Target, 3-demethoxyubiquinol 3-hydroxylase: MALRRPGVRKGGVRRNPRKSPSGHQRLSEQPGVTRGSAVEEMVRVDHAGEYGAVRIYSGQLAVFERLPHKRKITASLLHMRDEEVEHLSKFNELIRERGVRPTVLTPFWHVAGFALGAATALMGEKAAHACTAAVEEVIDDHYRGQIEKLKDLGGEEAELAETIEKFRQEEVRHKEEALAEGAEQAVGYPLLSGVIRTGCKLAIRVAEKV

Starting design, a 63-residue minibinder: SKLKIQLKAALAVLAILGGALKAAAKFDKDKYSDKTKEEIKEDNKFFAKAAKDFIKIFEKEEQ

Folding the sequences together gives this model.
């Protein structure tokens, strides 16, 4: 028996639409190529998002990790980044296994994520936590929508949904930890949070297509 | 002062987000819906206004 790429069902390439019994009728009503493209877009954007998250934490760590009075936040950020690296590793596998093209925008996110992380850390610990809370809130909402669509597709896509649900729960923990550490007490928090959420939501839409 | 550094960092956040999105938007314009193009324009206007609002916030903190 020949080995098949993980995430592809026996009996052929999964490019055709399936019937979907849920409120995601738009996917089930789309051409079969579009259903396969929808999952490819999910993998592409999630890979970019995890890559960007690693870069954001790296930028924050660059500010804090050499400061002896910042050991608590440094330890938290290292742990959170390690979890994002694990998520990124999984999406790297999916990129290869499903033949998904990574976003061509990786060089921009490589620089922008790090710079955003460093800038928010320079605003102080609470602002760095505010950045974490805002980003993780956007990712939580994004993953919830993906999980619903993937469950409607079923089969191997239900397995992907379970993977994304595990990652979503870890992102929610990151958000909750950031809130507990005073994210909402950052100077200018409502504006800072709004700015970061707005930027992240648009970055997701852009990364899906390129 | 620390507040001046923090304000510069807040303005850098806006520059980073706005600049990265503008650069990304130019990379493959044919892939974006008219809705997405309009969102990019509106978000850059929001970021420009946010710069003025951060200045006011940090000026108030210096009092």
């Amino acid at each position: 028996m020949a080995l098949r790429r993980p995430g592809v069902r026996k009996g052929g390439v999964r490019r055709n639409p399936r019937k979907s019994p849920s409120g995601h009728q738009r996917l089930s009503e789309q051409p079969g190529v579009t259903r396969g493209s929808a999952v490819e877009e999910m993998v592409r954007v999630d890979h970019a998002g995890e890559y960007g998250a690693v870069r954001i934490y790296s930028g924050q760590l660059a500010v804090f990790e050499r400061l002896p009075h910042k050991r608590k936040i440094t330890a938290s950020l290292l742990h959170m980044r390690d979890e994002e690296v694990e998520h990124l590793s999984k999406f790297n596998e999916l990129i290869r296994e499903r033949g998904v093209r990574p976003t061509v925008l990786t060089p921009f996110w490589h620089v922008a994520g790090f710079a955003l992380g460093a800038a928010t850390a320079l605003m102080g610990e609470k602002a760095a936590h505010a950045c974490t809370a805002a980003v993780e809130e956007v990712i939580d909402d994004h993953y919830r929508g993906q999980i619903e669509k993937l469950k409607d597709l079923g089969g191997e896509e239900a397995e992907l949904a379970e993977t994304i649900e595990k990652f979503r729960q870890e992102e929610v923990r990151h958000k909750e930890e950031a809130l507990a550490e005073g994210a909402e007490q950052a100077v200018g928090y409502p504006l800072l949070s709004g700015v970061i959420r707005t930027g992240c939501k648009l970055a997701i839409r852009v990364a899906e297509k390129v | 002062s620390k507040l001046k550094i923090q304000l510069k960092a807040a303005l850098a956040v806006l520059a980073i987000l706005g600049g990265a999105l503008k650069a990304a938007a130019k990379f493959d314009k044919d892939k974006y819906s008219d809705k997405t193009k309009e969102e990019i324009k509106e978000d850059n206007k929001f970021f420009a206004k946010a710069a003025k609002d951060f200045i006011k916030i940090f000026e108030k903190e210096e009092q």

The site was a largely helical, hydrophobic surface formed by two stretches of the target, Val104 to Met123 and Val187 to Val210. In the starting design, helix 1 of the binder lay along the first stretch and reached across to the second, while the connecting loop and helix 2 followed the second. Below, residues numbered up to 63 belong to the binder and those above 100 to the target. All structures and binding effects were computed rather than measured, and may be mistaken. Each variant was made from and compared with the baseline, the best design up to that point.

With Phe47 to Asp and Asp53 to Asn, both in helix 2, the binder was expected to bind far less tightly. Phe47 had rested against target Val195 and Thr198, whereas Asp53 had only grazed Leu191. The variant could not be placed reliably on the target. Putting a carboxylate on a nonpolar surface was the likelier cause, although the two mutations were not separated. Neither was kept.

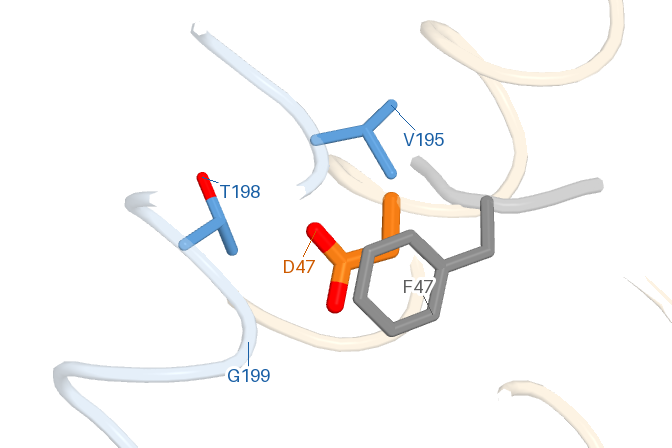
Phe47 to Asp, overlaid on the baseline pose, with the old side chain in gray, the new one in orange and target Val195, Thr198 and Gly199 in blue. Only one of the repeated predictions is pictured each time, with dashes for its possible hydrogen bonds; the description keeps to bonds found in a majority of the models.

The next variant carried Tyr32 to Leu in the loop; the binder was now predicted to bind the target more readily. Tyrosine had contacted target Val206 and Val210, and leucine retained only Val206. Elsewhere, binder Leu17 reached Ile196 and Glu39 reached Leu202, while Phe46 lost Gly194. The smaller side chain may have let the neighboring helices settle more favorably. This variant became the baseline.

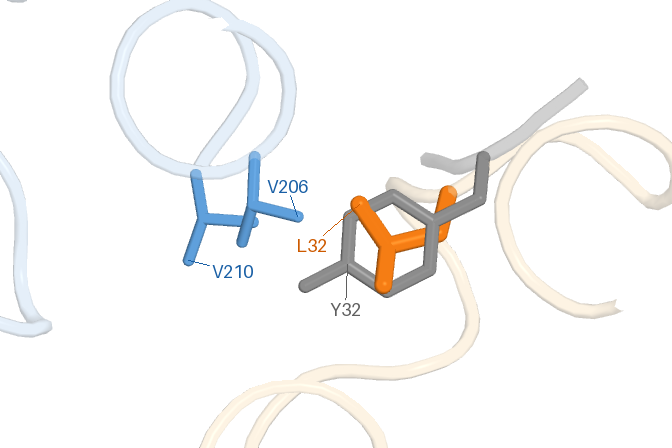
Tyr32 to Leu, with target Val206 and Val210.

As a variant of the baseline, Phe54 to Asp in helix 2 was predicted to be a far weaker binder. The ring had covered target Leu191 and Leu192, and no dependable model of the complex was obtained after the change. A short, charged side chain probably could neither cover these leucines nor recover the cost of shedding water beside them. Phe54 was retained.

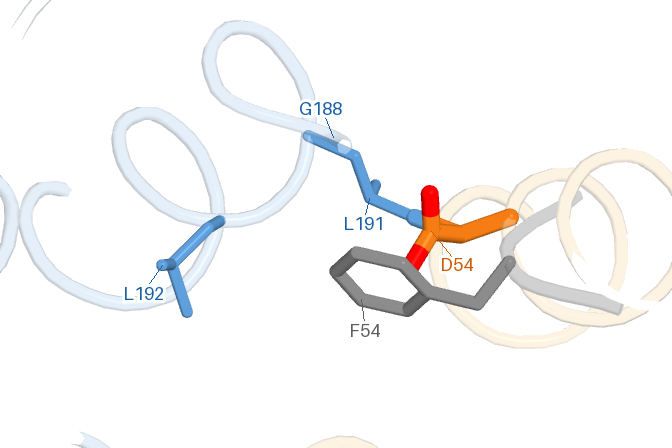
Phe54 to Asp, with target Gly188, Leu191 and Leu192.

With Leu17 to Phe in helix 1, the binder was expected to bind much less tightly. Leucine had sat against target Val195 and Ile196. Phenylalanine kept Ile196, gave up Val195 and reached Leu116, Gly199 and Cys200, while binder Val13 lost Ala119 and Phe46 regained Gly194. Despite its wider reach, the rigid ring may have wedged between the two target stretches and disturbed the surrounding fit. The mutation was dropped.

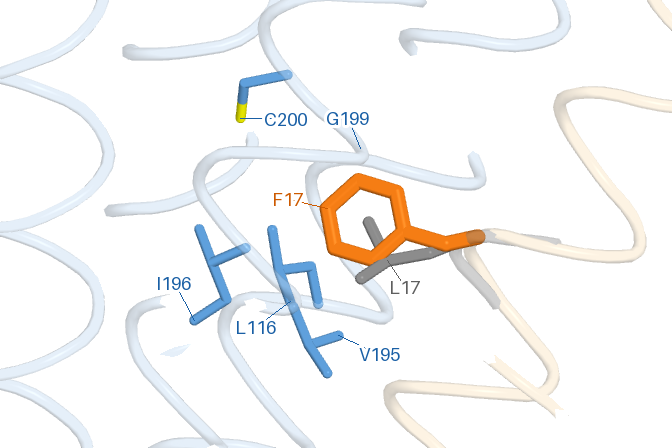
Leu17 to Phe, with target Leu116, Val195, Ile196, Gly199 and Cys200.

Phe58 to Tyr was introduced near the end of helix 2; the binder was now predicted to engage the target more readily. Both rings lay against Val187 in a target loop, so the contacts did not explain the gain. One possibility was that a hydroxyl suited the edge of the interface, where it could face water while the ring maintained its packing. Tyr58 joined Leu32 in the baseline.

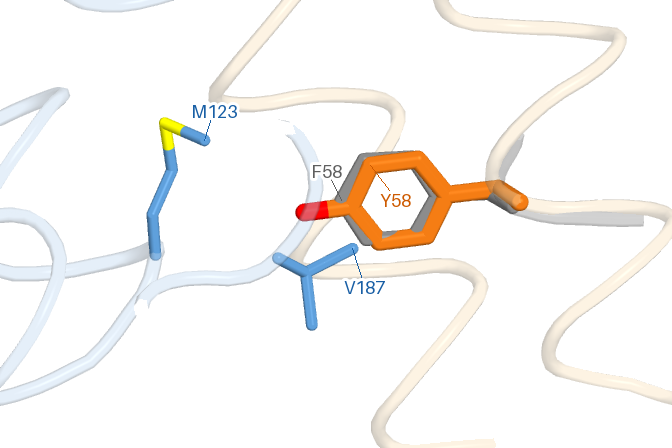
Phe58 to Tyr, with target Met123 and Val187.

Relative to that baseline, the variant combining Ala20 to Thr and Asp28 to Ala in helix 1 was computed to be a stronger binder. Ala20 had scarcely reached target Trp109 and Ala112, and the larger threonine rested against both. Ala28 likewise made full contact with Val210, which aspartate had only brushed. Filling a small gap and removing a charge beside a valine could each have helped, but their contributions were not resolved. Both were carried forward.

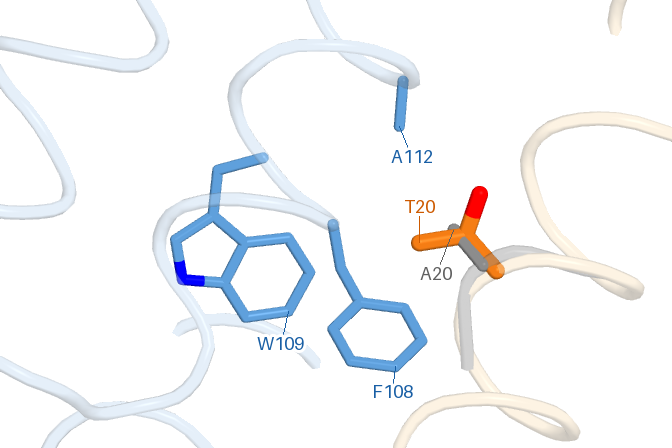
Ala20 to Thr, with target Phe108, Trp109 and Ala112.

With Ala9 to Ser in helix 1, the binder was expected to bind about as tightly as before. Serine preserved the contact with target Leu122, although the distant Phe46 lost Gly194. The position appeared to tolerate a small polar side chain without benefiting from it, and Ala9 stayed.

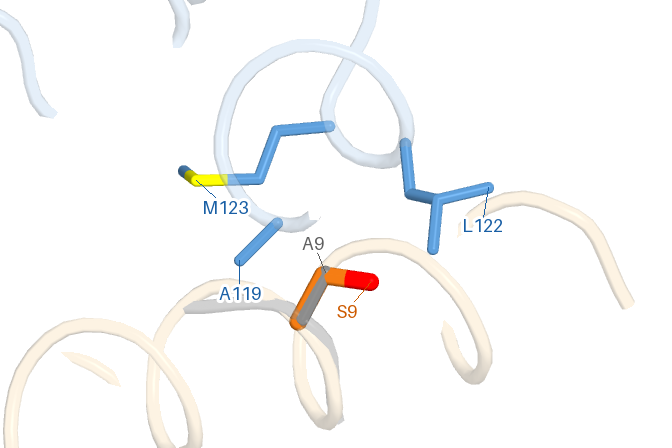
Ala9 to Ser, with target Ala119, Leu122 and Met123.

Another variant paired Leu21 to Trp in helix 1 with Phe54 to Ile in helix 2; the binder was now predicted to bind far less readily. Tryptophan kept the leucine's contacts with target Leu202 and Ala203 and added Trp109 and Val206, whereas Ile54 held Leu191 but lost Leu192. Binder Ala9 gained Met123, but Ile16 parted from Leu116, Leu17 from Ile196 and Glu39 from Leu202. The bulky indole may have propped the interface open, and reduced coverage at position 54 may also have contributed. Both mutations were discarded.

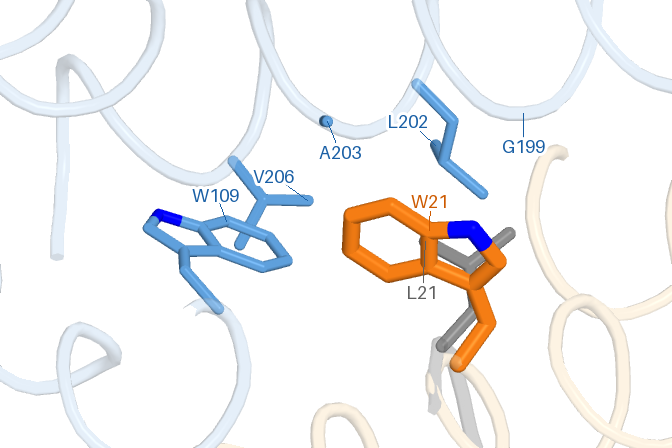
Leu21 to Trp, with target Trp109, Gly199, Leu202, Ala203 and Val206.

As a variant of the baseline, Ala23 to Gly in helix 1 together with Phe54 to Leu was modelled as a weaker binder. Glycine nearly lost the contact that alanine had made with target Phe108, and leucine, like isoleucine, reached Leu191 but not Leu192. Either loss of packing could have been responsible, as could the tendency of glycine to destabilize a helix. The baseline was unchanged.

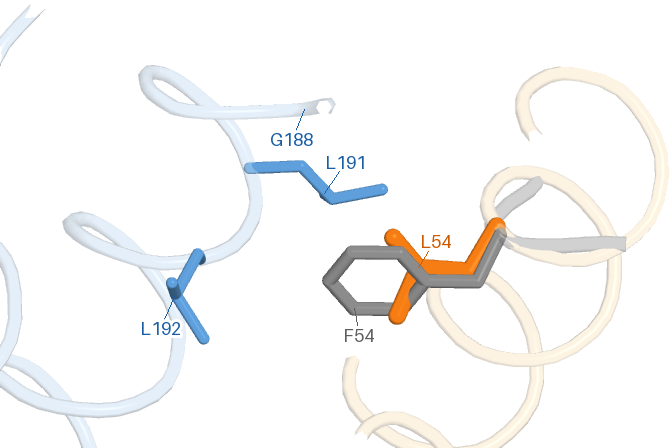
Phe54 to Leu, with target Gly188, Leu191 and Leu192.

With Glu39 to Asp in helix 2, the binder was expected to bind with much the same strength. The shorter acid preserved both the salt bridge to target Arg205 and the contact with Leu202, and binder Thr36 gained a hydrogen bond to Arg205. The flexible arginine could apparently pair with an acid of either length. Glu39 was kept.

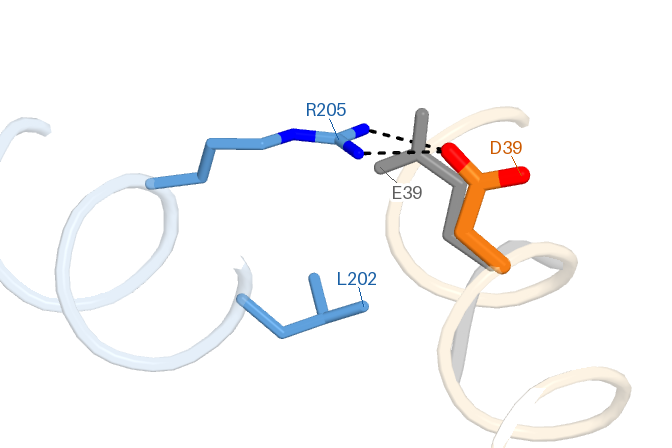
Glu39 to Asp, with target Leu202 and Arg205.

Ile16 to Trp and Ala24 to Phe were introduced together in helix 1; the binder was now predicted to bind the target much less readily. Ile16 had fitted against target Ala112, Ala115 and Leu116, and Ala24 against Leu105. No convincing bound arrangement emerged for the variant. These closely apposed surfaces probably lacked room for one or both aromatic rings, and neither mutation was adopted.

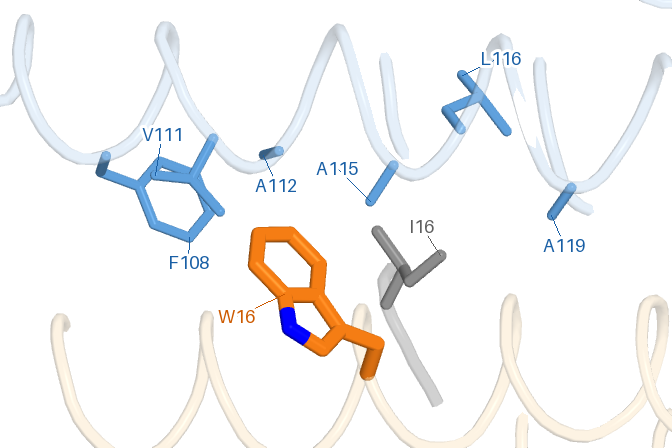
Ile16 to Trp, with target Phe108, Val111, Ala112, Ala115, Leu116 and Ala119.

Compared with the baseline, the Phe46 to Thr variant was computed to be a far weaker binder. From helix 2, the ring had spanned target Gly194, Val195 and Thr198, and with threonine the binder's placement became uncertain. Glycine leaves an open patch on a helix that a broad ring can cover, and threonine was probably too short to do so. Phe46 remained.

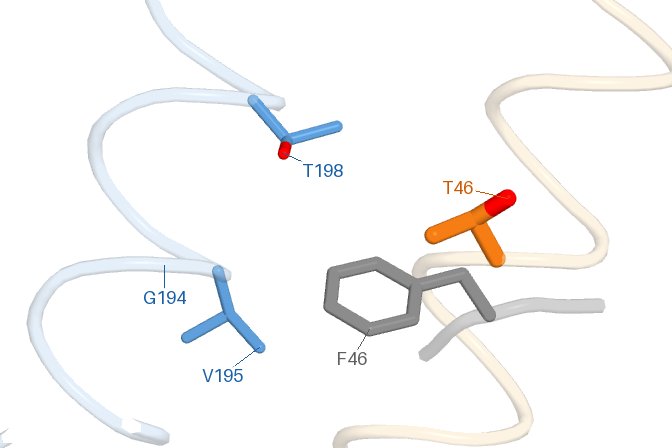
Phe46 to Thr, overlaid on the baseline pose, with target Gly194, Val195 and Thr198.

With Asp53 to Leu in helix 2, the binder was expected to bind about equally tightly. Leucine settled against target Leu191, which aspartate had hardly reached, while binder Phe46 lost Gly194. Extra nonpolar contact at this peripheral position seemed to offer little net benefit, and the mutation was not retained.

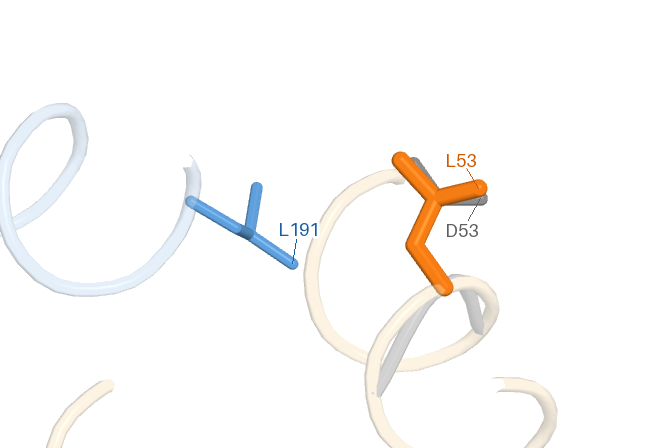
Asp53 to Leu, with target Leu191.

The next variant bore Asp43 to Gln in helix 2; the binder was predicted to bind the target much as before. Both side chains lay against target Thr198 and Leu202. Binder Leu21 gained Gly199 and Phe46 gained Leu191, while Phe47 lost Thr198. The charge at position 43 thus appeared dispensable, but removing it brought no clear advantage, and Asp43 stayed.

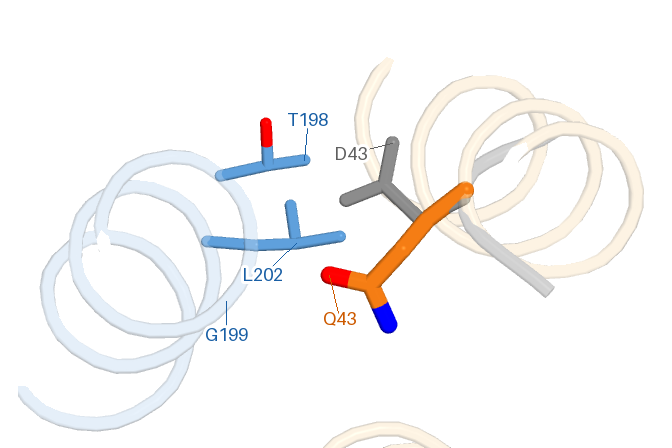
Asp43 to Gln, with target Thr198, Gly199 and Leu202.

As a variant of the baseline, Ile40 to Tyr with Phe46 to Val, both in helix 2, was predicted to be a weaker binder. Tyrosine contacted target Leu202 as isoleucine had, and binder Leu21 gained Gly199. Valine, however, made no lasting contact in place of the ring's hold on Gly194, Val195 and Thr198. Together with the threonine result, this suggested that position 46 needed reach as well as nonpolar character, although an effect of Tyr40 could not be excluded. Neither mutation was kept.

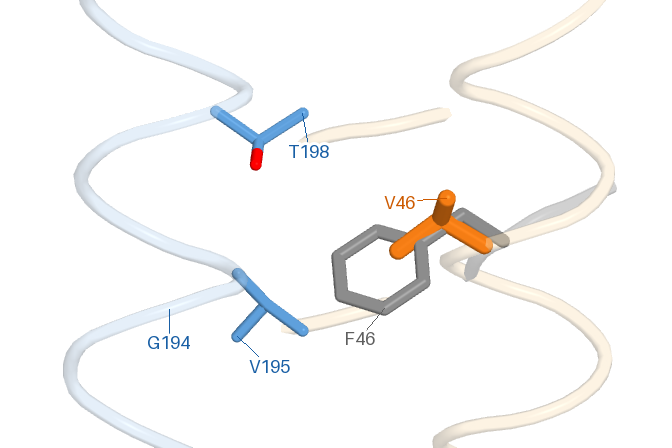
Phe46 to Val, with target Gly194, Val195 and Thr198.

The best design overall carried Ala20 to Thr, Asp28 to Ala, Tyr32 to Leu and Phe58 to Tyr. It was predicted to bind far more strongly than the starting design, and its interface was modelled with confidence.

Final design: SKLKIQLKAALAVLAILGGTLKAAAKFAKDKLSDKTKEEIKEDNKFFAKAAKDFIKIYEKEEQ

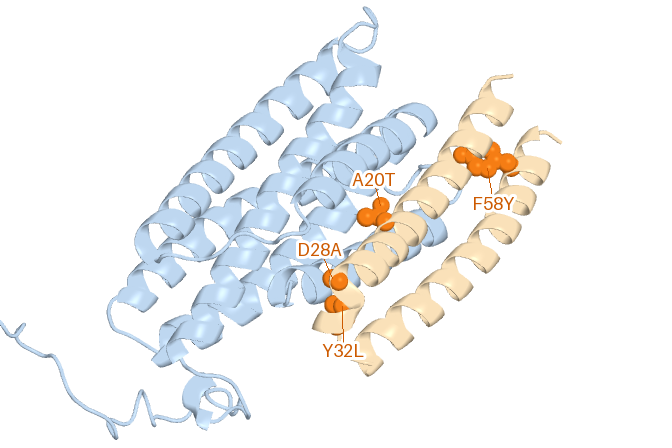
The final complex, with the target in pale blue, the binder in pale orange and the side chains that differ from the start as orange spheres.

Taken together, the predictions favored a nonpolar binding face with side chains sized to the target surface. Helix 2 relied on broad aromatic rings: Phe46 over target Gly194, Val195 and Thr198, Phe54 over Leu191 and Leu192, and probably Phe47 over Val195 and Thr198. Helix 1 fared better with small or medium side chains, most clearly Leu17 and, on the evidence of paired mutations, Ile16, Thr20, Leu21 and alanines at 23, 24 and 28. Toward the ends of the site, Leu32 was preferred against target Val206 and Tyr58 against Val187. Either acid served at position 39 opposite target Arg205, and positions 9, 43 and 53 tolerated the individual substitutions tried. The predictions argued against charged or smaller replacements for the phenylalanines at 46, 47 and 54, and against larger aromatics in the middle of helix 1, even where these touched more of the target.